Side-chain replacements in a minibinder against a bacterial response regulator

The target was a response regulator from the Bacteroidota/Chlorobiota group, possibly a single domain of the full protein. Its binding site was a largely hydrophobic helical face, edged with charged residues and flanked by loops.

Target sequence: MKRIIEKYKYNNVLLIDDNELDNFINEKIVEAQFYARNIHVRTNGKSALEFINNLIISDGSMNSTFPEVIFVDLNMPIMNGFEFIELFKKINDPKLYVCKIVILTSSISNSDKVKAEKMGGGIIFVNKPLTNEILNKL

Starting minibinder, 64 residues: SKKERMKEVIEVLEEIIKNRKLPKEERKTLEALRKILAKNYDEFSEEDLEYILKILKKILKKLQ

Co-folded model of the target and the binder:
Amino acid sequence: MKRIIEKYKYNNVLLIDDNELDNFINEKIVEAQFYARNIHVRTNGKSALEFINNLIISDGSMNSTFPEVIFVDLNMPIMNGFEFIELFKKINDPKLYVCKIVILTSSISNSDKVKAEKMGGGIIFVNKPLTNEILNKL
Amino acid sequence: SKKERMKEVIEVLEEIIKNRKLPKEERKTLEALRKILAKNYDEFSEEDLEYILKILKKILKKLQ
Repeated sequence: MKRIIEKYKYNNVLLIDDNELDNFINEKIVEAQFYARNIHVRTNGKSALEFINNLIISDGSMNSTFPEVIFVDLNMPIMNGFEFIELFKKINDPKLYVCKIVILTSSISNSDKVKAEKMGGGIIFVNKPLTNEILNKL
Repeated sequence: SKKERMKEVIEVLEEIIKNRKLPKEERKTLEALRKILAKNYDEFSEEDLEYILKILKKILKKLQ
């Protein structure tokens, strides 16, 4: 008899990035590591917020699809990663308090790193691409 | 074959990385991607590599 299916670390994660290649690679790495049972992908901050708000509206209690970790790129059209994080924090819903925010970006700017640190809230700053080593720490 | 597809992916990836029009941040990310593909070879199917190759060729075309 085959062993029971591998235990996932999280049930749901959200990847927010407009880059087609990065999304594909990051999703494959997340899958290969059994990091999340379900991977949700959005290509800009506005679409990501809409997804999150729809989850809150559709369930007044715990929702099994609610992301436990959000990976968000900084450089995106329409709504950049910092704008997304600011608006996400303003939702102020208890279901969001346990959500881990990871900035996953190609930016090598010291000012971006400092800005992320000033936002507080345990936001983690990571350079692309996702690696097995990085996921093991998160 | 999967090995042939990976060789093509690496060749195109290296051509993109050496292009002077590629922003420094993107170059660093793509250099790291080369290592990820080698380290996780078994996790990528030939179809996955074909898809990656298609995207990389689009990127290279934009840089030219």

On the target, L21, F24, I25, I29 and A32 made up the nonpolar face, with E20, D22 and K28 supplying charges, and the loops added N19, S106 and the stretch from K128 to T131. The binder met this surface mainly with its second and third helices. Each candidate was made from the best design so far, called the parent, and compared with it. All structures and outcomes here were computed rather than measured, so real binding may differ.

1. A32F, in the binder's second helix, increased predicted affinity. Alanine had reached only target P129, whereas the phenyl ring lay against I25, I29, P129 and T131, probably filling a hydrophobic space between the target's helix and loop. The pose shifted as well. Binder K28 met target P129 and hydrogen-bonded to the backbone of K128, and binder F44 met target F24, while binder K24 and E25 gave up contacts around target S107 and I108. This candidate became the parent.

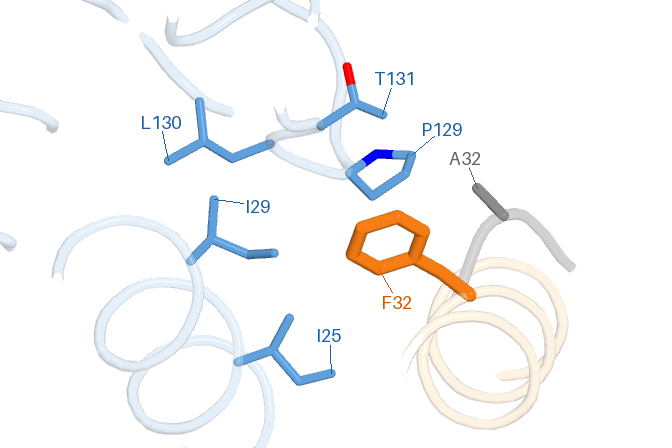
Binder A32F, with the old side chain in gray, the new one in orange, and target I25, I29, P129, L130 and T131 in blue. Here and below, any dashes link polar atoms that lie close in one sampled model; the discussion ignores those that don't recur across predictions.

2. With F32L at the same position, computed binding went down sharply. Leucine still touched target I25 and P129 but not I29 or T131, and binder K28 lost its hydrogen bond to the target backbone. Hydrophobicity alone was apparently not enough here, and F32 stayed.

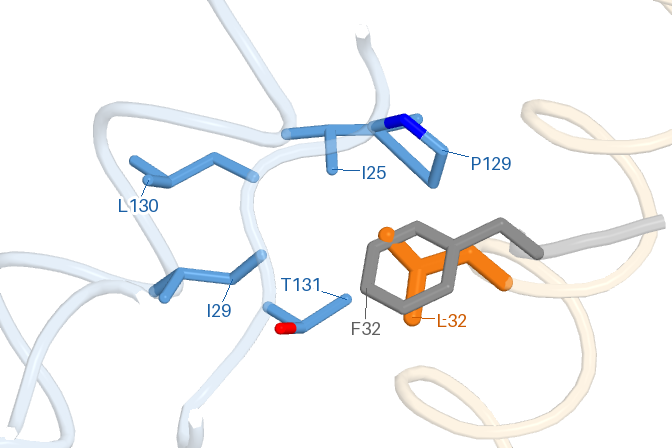
Binder F32L beside target I25, I29, P129, L130 and T131.

3. D48W, in the third helix, ranked far lower than the parent. The aspartate had rested against target F24 and formed a salt bridge with target K28. The candidate could not be placed reliably on the target, so its contacts were unknown. Loss of the charge pair was a plausible cause, though the added bulk could also have mattered.

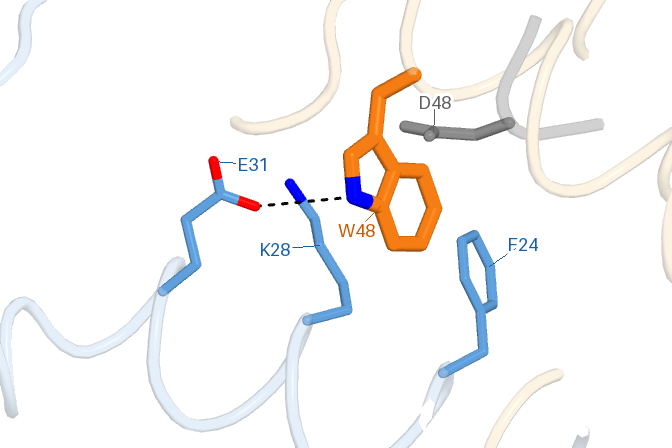
Binder D48W with target F24, K28 and E31.

4. Next along the third helix, L49F left predicted affinity about the same. Neither leucine nor phenylalanine made a persistent contact with the target, so the larger side chain presumably had nothing to offer the interface. The parent was kept.

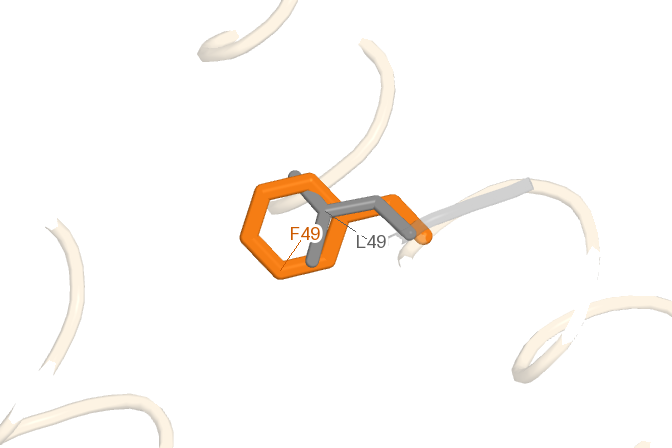
Binder L49F, with no target residue near enough to be drawn.

5. L33V, in the second helix, was predicted to destabilize the complex greatly. Leucine had spanned target L21 and I25, and the shorter valine reached only I25. The binder shifted, so that its F32 came off target I25 and its K28 let go of the target loop. New contacts from binder E43, F44 and I52 to target A32, I25 and L21, respectively, evidently did not compensate.

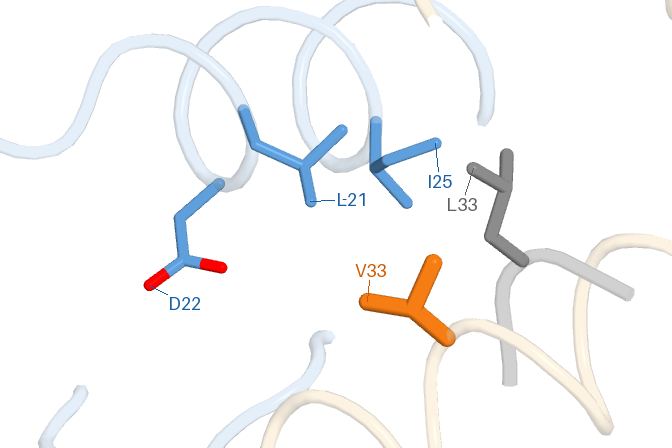
Binder L33V next to target L21, D22 and I25.

6. L33F also ranked far lower. The ring kept the contacts with target L21 and I25 and added F24, while binder K28 lost its hydrogen bond to the backbone of target K128. These changes did not readily explain so large a drop. Perhaps the ring fitted less comfortably than leucine, which remained in place.

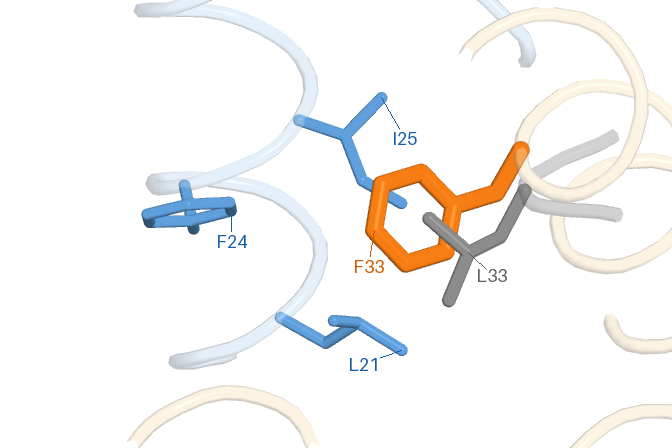
Binder L33F with target L21, F24 and I25.

7. Computed binding was essentially unchanged by Y51F in the third helix. Both rings lay against target F24. The tyrosine's hydrogen bond to target E20 in the starting design was already absent in the parent, which may be why the hydroxyl was dispensable. The replacement was not carried forward.

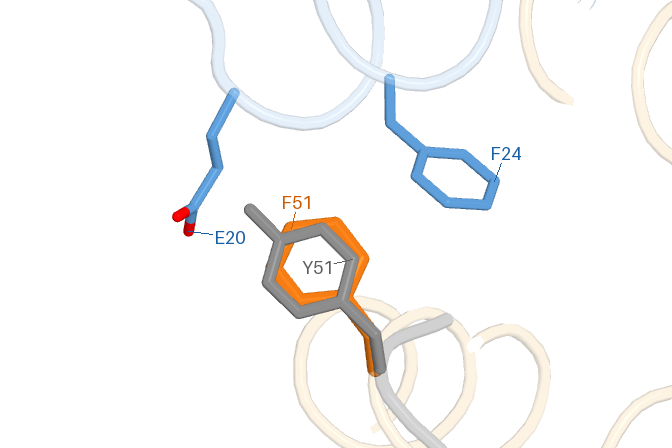
Binder Y51F near target E20 and F24.

8. F32V brought a large decrease in predicted affinity. Valine touched only target P129, giving up I25, I29 and T131. Together with the leucine result, this suggested that smaller aliphatic side chains could not bridge the target's helix and loop as the phenyl ring did.

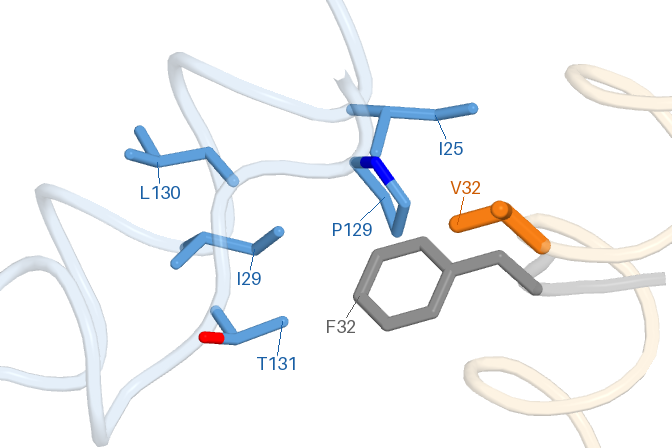
Binder F32V with target I25, I29, P129, L130 and T131.

9. The I52V candidate, altered in the third helix, ranked level with the parent. Valine preserved the contact with target F24, so the extra carbon of isoleucine seemed to contribute little. The parent retained I52.

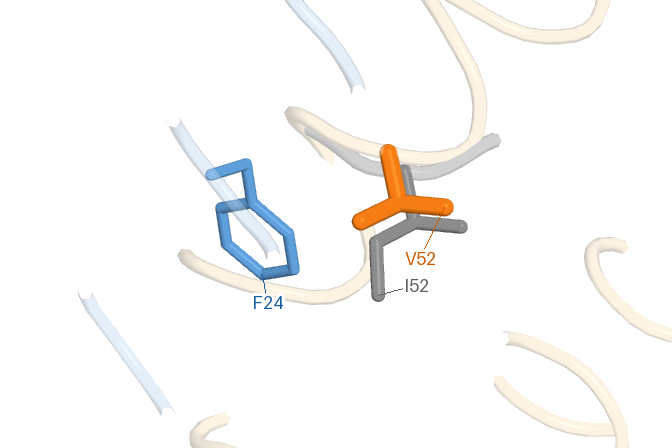
Binder I52V beside target F24.

10. With E26R, in the second helix, computed binding went up. The glutamate had no lasting contact with the target, but arginine formed a salt bridge with target D22. That pairing apparently outweighed both the nearby positive charge of target K128 and the loss of binder K28's contacts with target K128 and P129. This candidate, carrying A32F and E26R, became the parent.

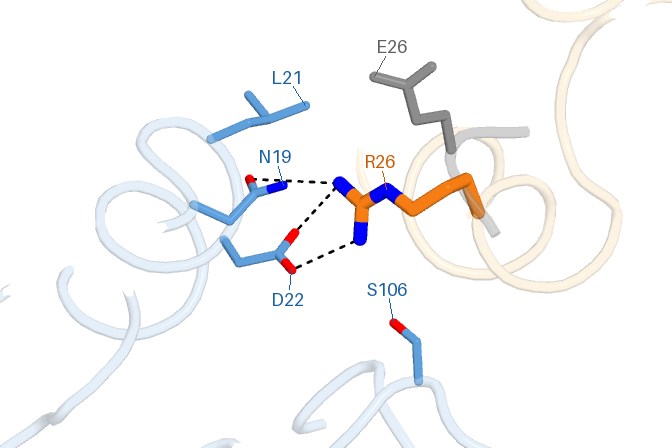
Binder E26R with target N19, L21, D22 and S106.

11. Predicted affinity was lower with N40Y, farther along the second helix. In the parent, the asparagine had no consistent partner on the target. Tyrosine lay against target I29 and A32 and hydrogen-bonded to Q33 and N132, while binder F32 gained target L130 and binder R26 was no longer close to target K128. These contacts looked favorable and did not account for the decline.

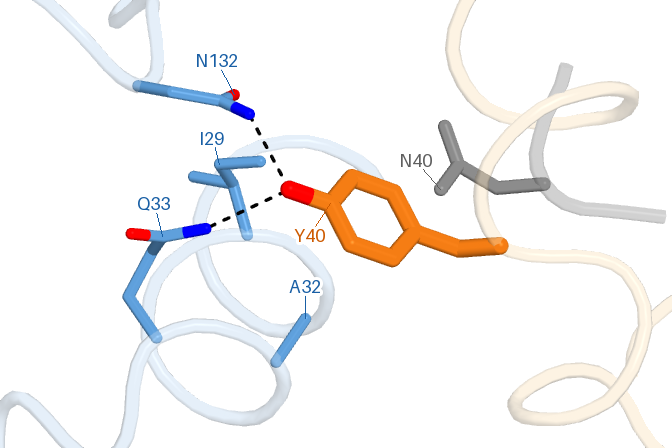
Binder N40Y among target I29, A32, Q33 and N132.

12. L33A ranked lower than the parent. Like valine, alanine held on to target I25 but lost L21, and new contacts from binder T29 to target K128 and binder F32 to target L130 did not make up the difference. The penalty was milder than with valine, possibly because alanine suits a helix better, although the two candidates had different parents.

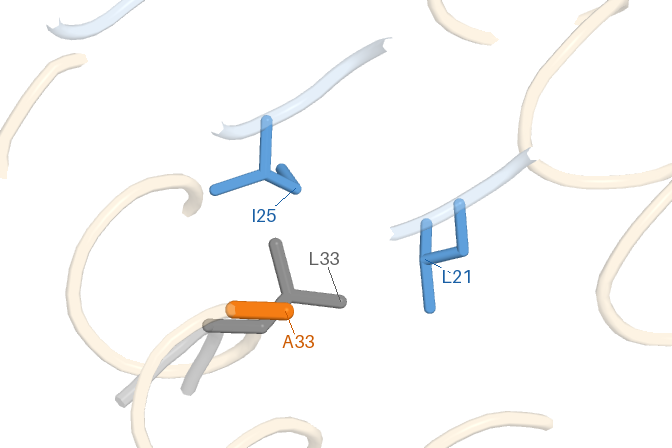
Binder L33A with target L21 and I25.

13. F32W sent computed binding far down. Despite its size, tryptophan contacted only target P129 and T131, leaving I25 and I29, and binder F44 came away from target F24. The indole probably could not settle where the phenyl ring had. With both smaller and larger side chains faring poorly, the position appeared to select for shape.

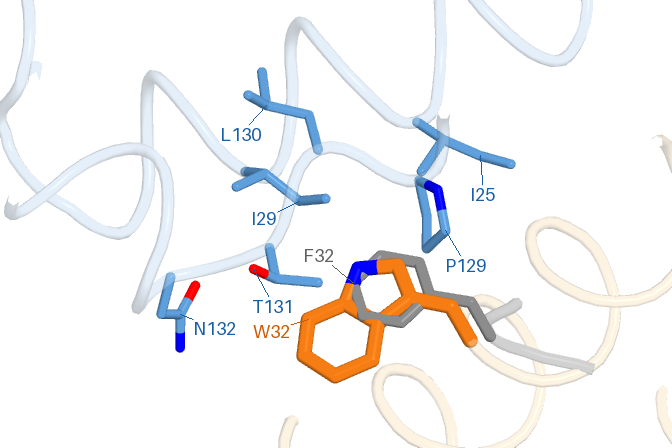
Binder F32W with target I25, I29, P129, L130, T131 and N132.

14. E25I, early in the second helix, decreased predicted affinity. Glutamate had rested against target S106, which isoleucine only grazed. Binder K28 regained target P129, but binder R26 lost its salt bridge with target D22, along with its proximity to K128. The cost may therefore have come indirectly, through the neighboring arginine.

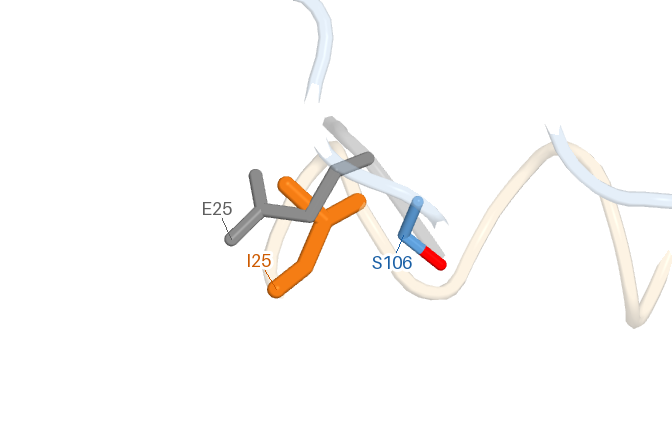
Binder E25I beside target S106.

15. At the end of the second helix, E43M made no appreciable difference to computed binding. A backbone hydrogen bond with target K28 gave way to methionine contacts with target K28, I29 and A32, and binder D48 added packing against that same lysine. The gains and the loss may have cancelled, and the parent was kept.

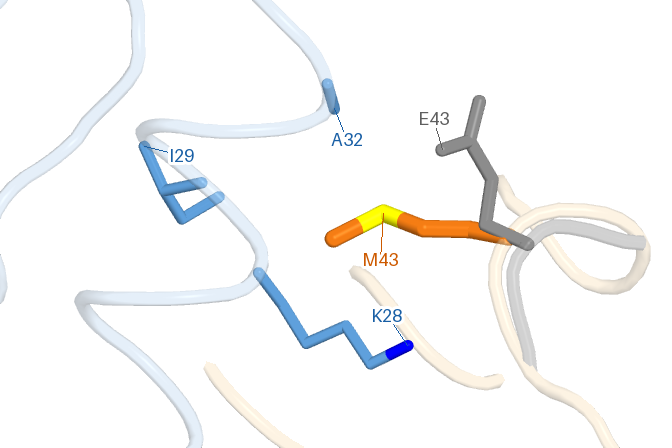
Binder E43M with target K28, I29 and A32.

16. Predicted affinity was far lower with D48S. As with tryptophan, no dependable model of the complex emerged. Since a small polar residue and a large aromatic one fared alike, bulk was an unlikely common cause. The simpler inference was that both removed the carboxylate that paired with target K28, next to target F24.

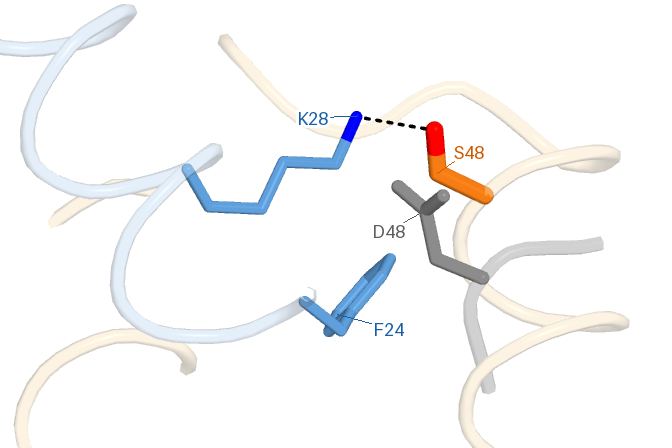
Binder D48S with target F24 and K28.

17. T29E, in the second helix, was predicted to destabilize the complex severely. Threonine had sat in light contact with target D22, I25, K128 and P129. Glutamate hydrogen-bonded to target S106 and lay against K128, from which binder R26 was now more distant, but it also brought a negative charge close to target D22. Repulsion between the two acids probably dominated.

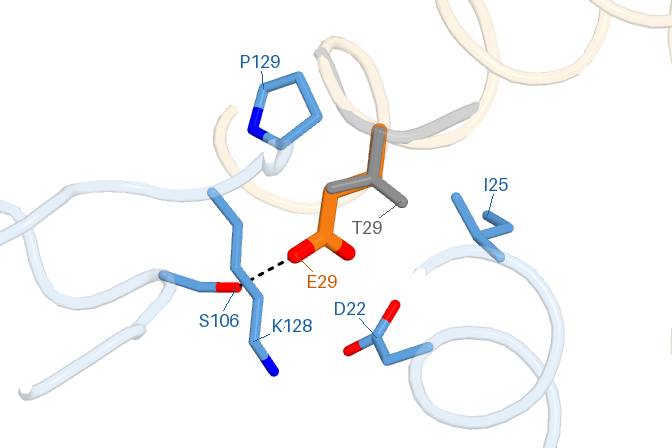
Binder T29E among target D22, I25, S106, K128 and P129.

18. Computed binding went down with R26H. Histidine merely brushed target S106, and the salt bridge to D22 was gone. Shorter and mostly uncharged at neutral pH, it avoided the like-charge encounter with target K128, but that relief seemed to be worth less than the ion pair.

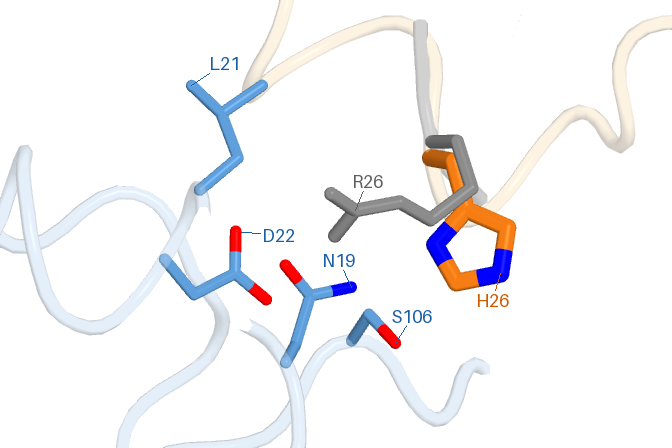
Binder R26H with target N19, L21, D22 and S106.

19. F44H, in the loop between the second and third helices, ranked far lower. Phenylalanine had lain against target F24, whereas the more polar histidine only skimmed target K28. Farther away, binder R26 left target D22 and K128, and binder L33 lost target L21. Binder T29 and L30 met L21 instead, and binder F32 added target L130. The phenyl ring at position 44 may thus have helped to seat the whole second helix.

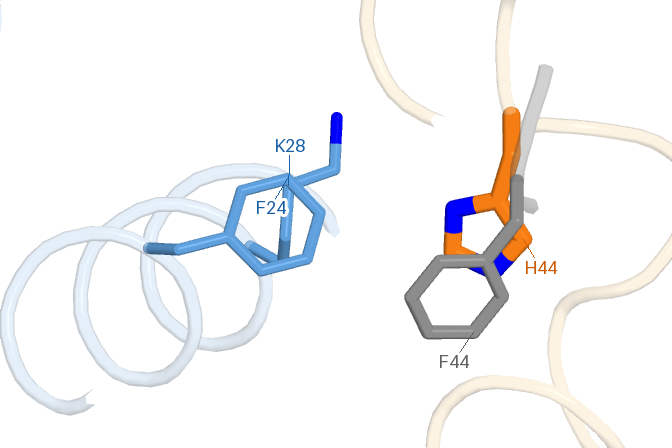
Binder F44H near target F24 and K28.

The best design was candidate 10, which carried A32F and E26R. It ranked far higher than the starting design, and its interface was predicted with confidence.

Final sequence: SKKERMKEVIEVLEEIIKNRKLPKERRKTLEFLRKILAKNYDEFSEEDLEYILKILKKILKKLQ

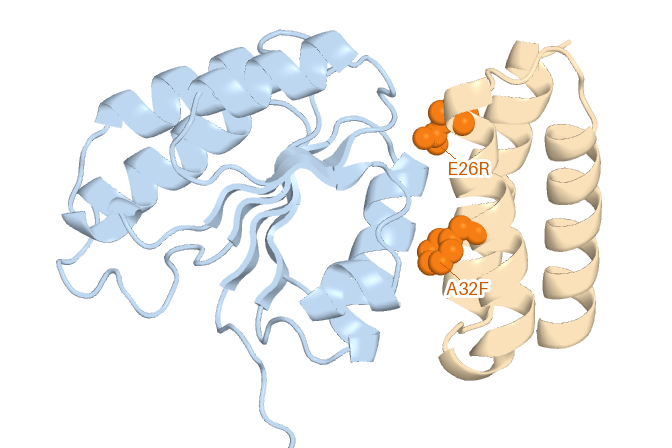
The whole final complex, with the target in pale blue, the binder in pale orange, and the A32F and E26R side chains as orange spheres.

Against this target, the predictions favored a closely fitted hydrophobic center. Binder position 32 did best with phenylalanine, which linked target I25 and I29 to P129 and T131, while alanine, valine, leucine and tryptophan all ranked lower. Position 33 preferred leucine, lying across target L21 and I25, to alanine, valine or phenylalanine. Position 44 preferred phenylalanine, against target F24, to histidine. Binder positions 51 and 52 also covered F24 but tolerated conservative replacements, and those tried at 43 and 49 were neutral.

Around that center, the predictions favored complementary charges: arginine at binder position 26 for target D22, and aspartate at 48 for target K28. Binder K58 also paired with target E20 in the final model, though it was never varied. The changes to avoid were removing the acid at 48, placing an acid at 29 beside target D22, and putting isoleucine at 25 or tyrosine at 40. Extra contacts alone did not reliably raise predicted affinity, which seemed to depend more on matching the site's shape and charge.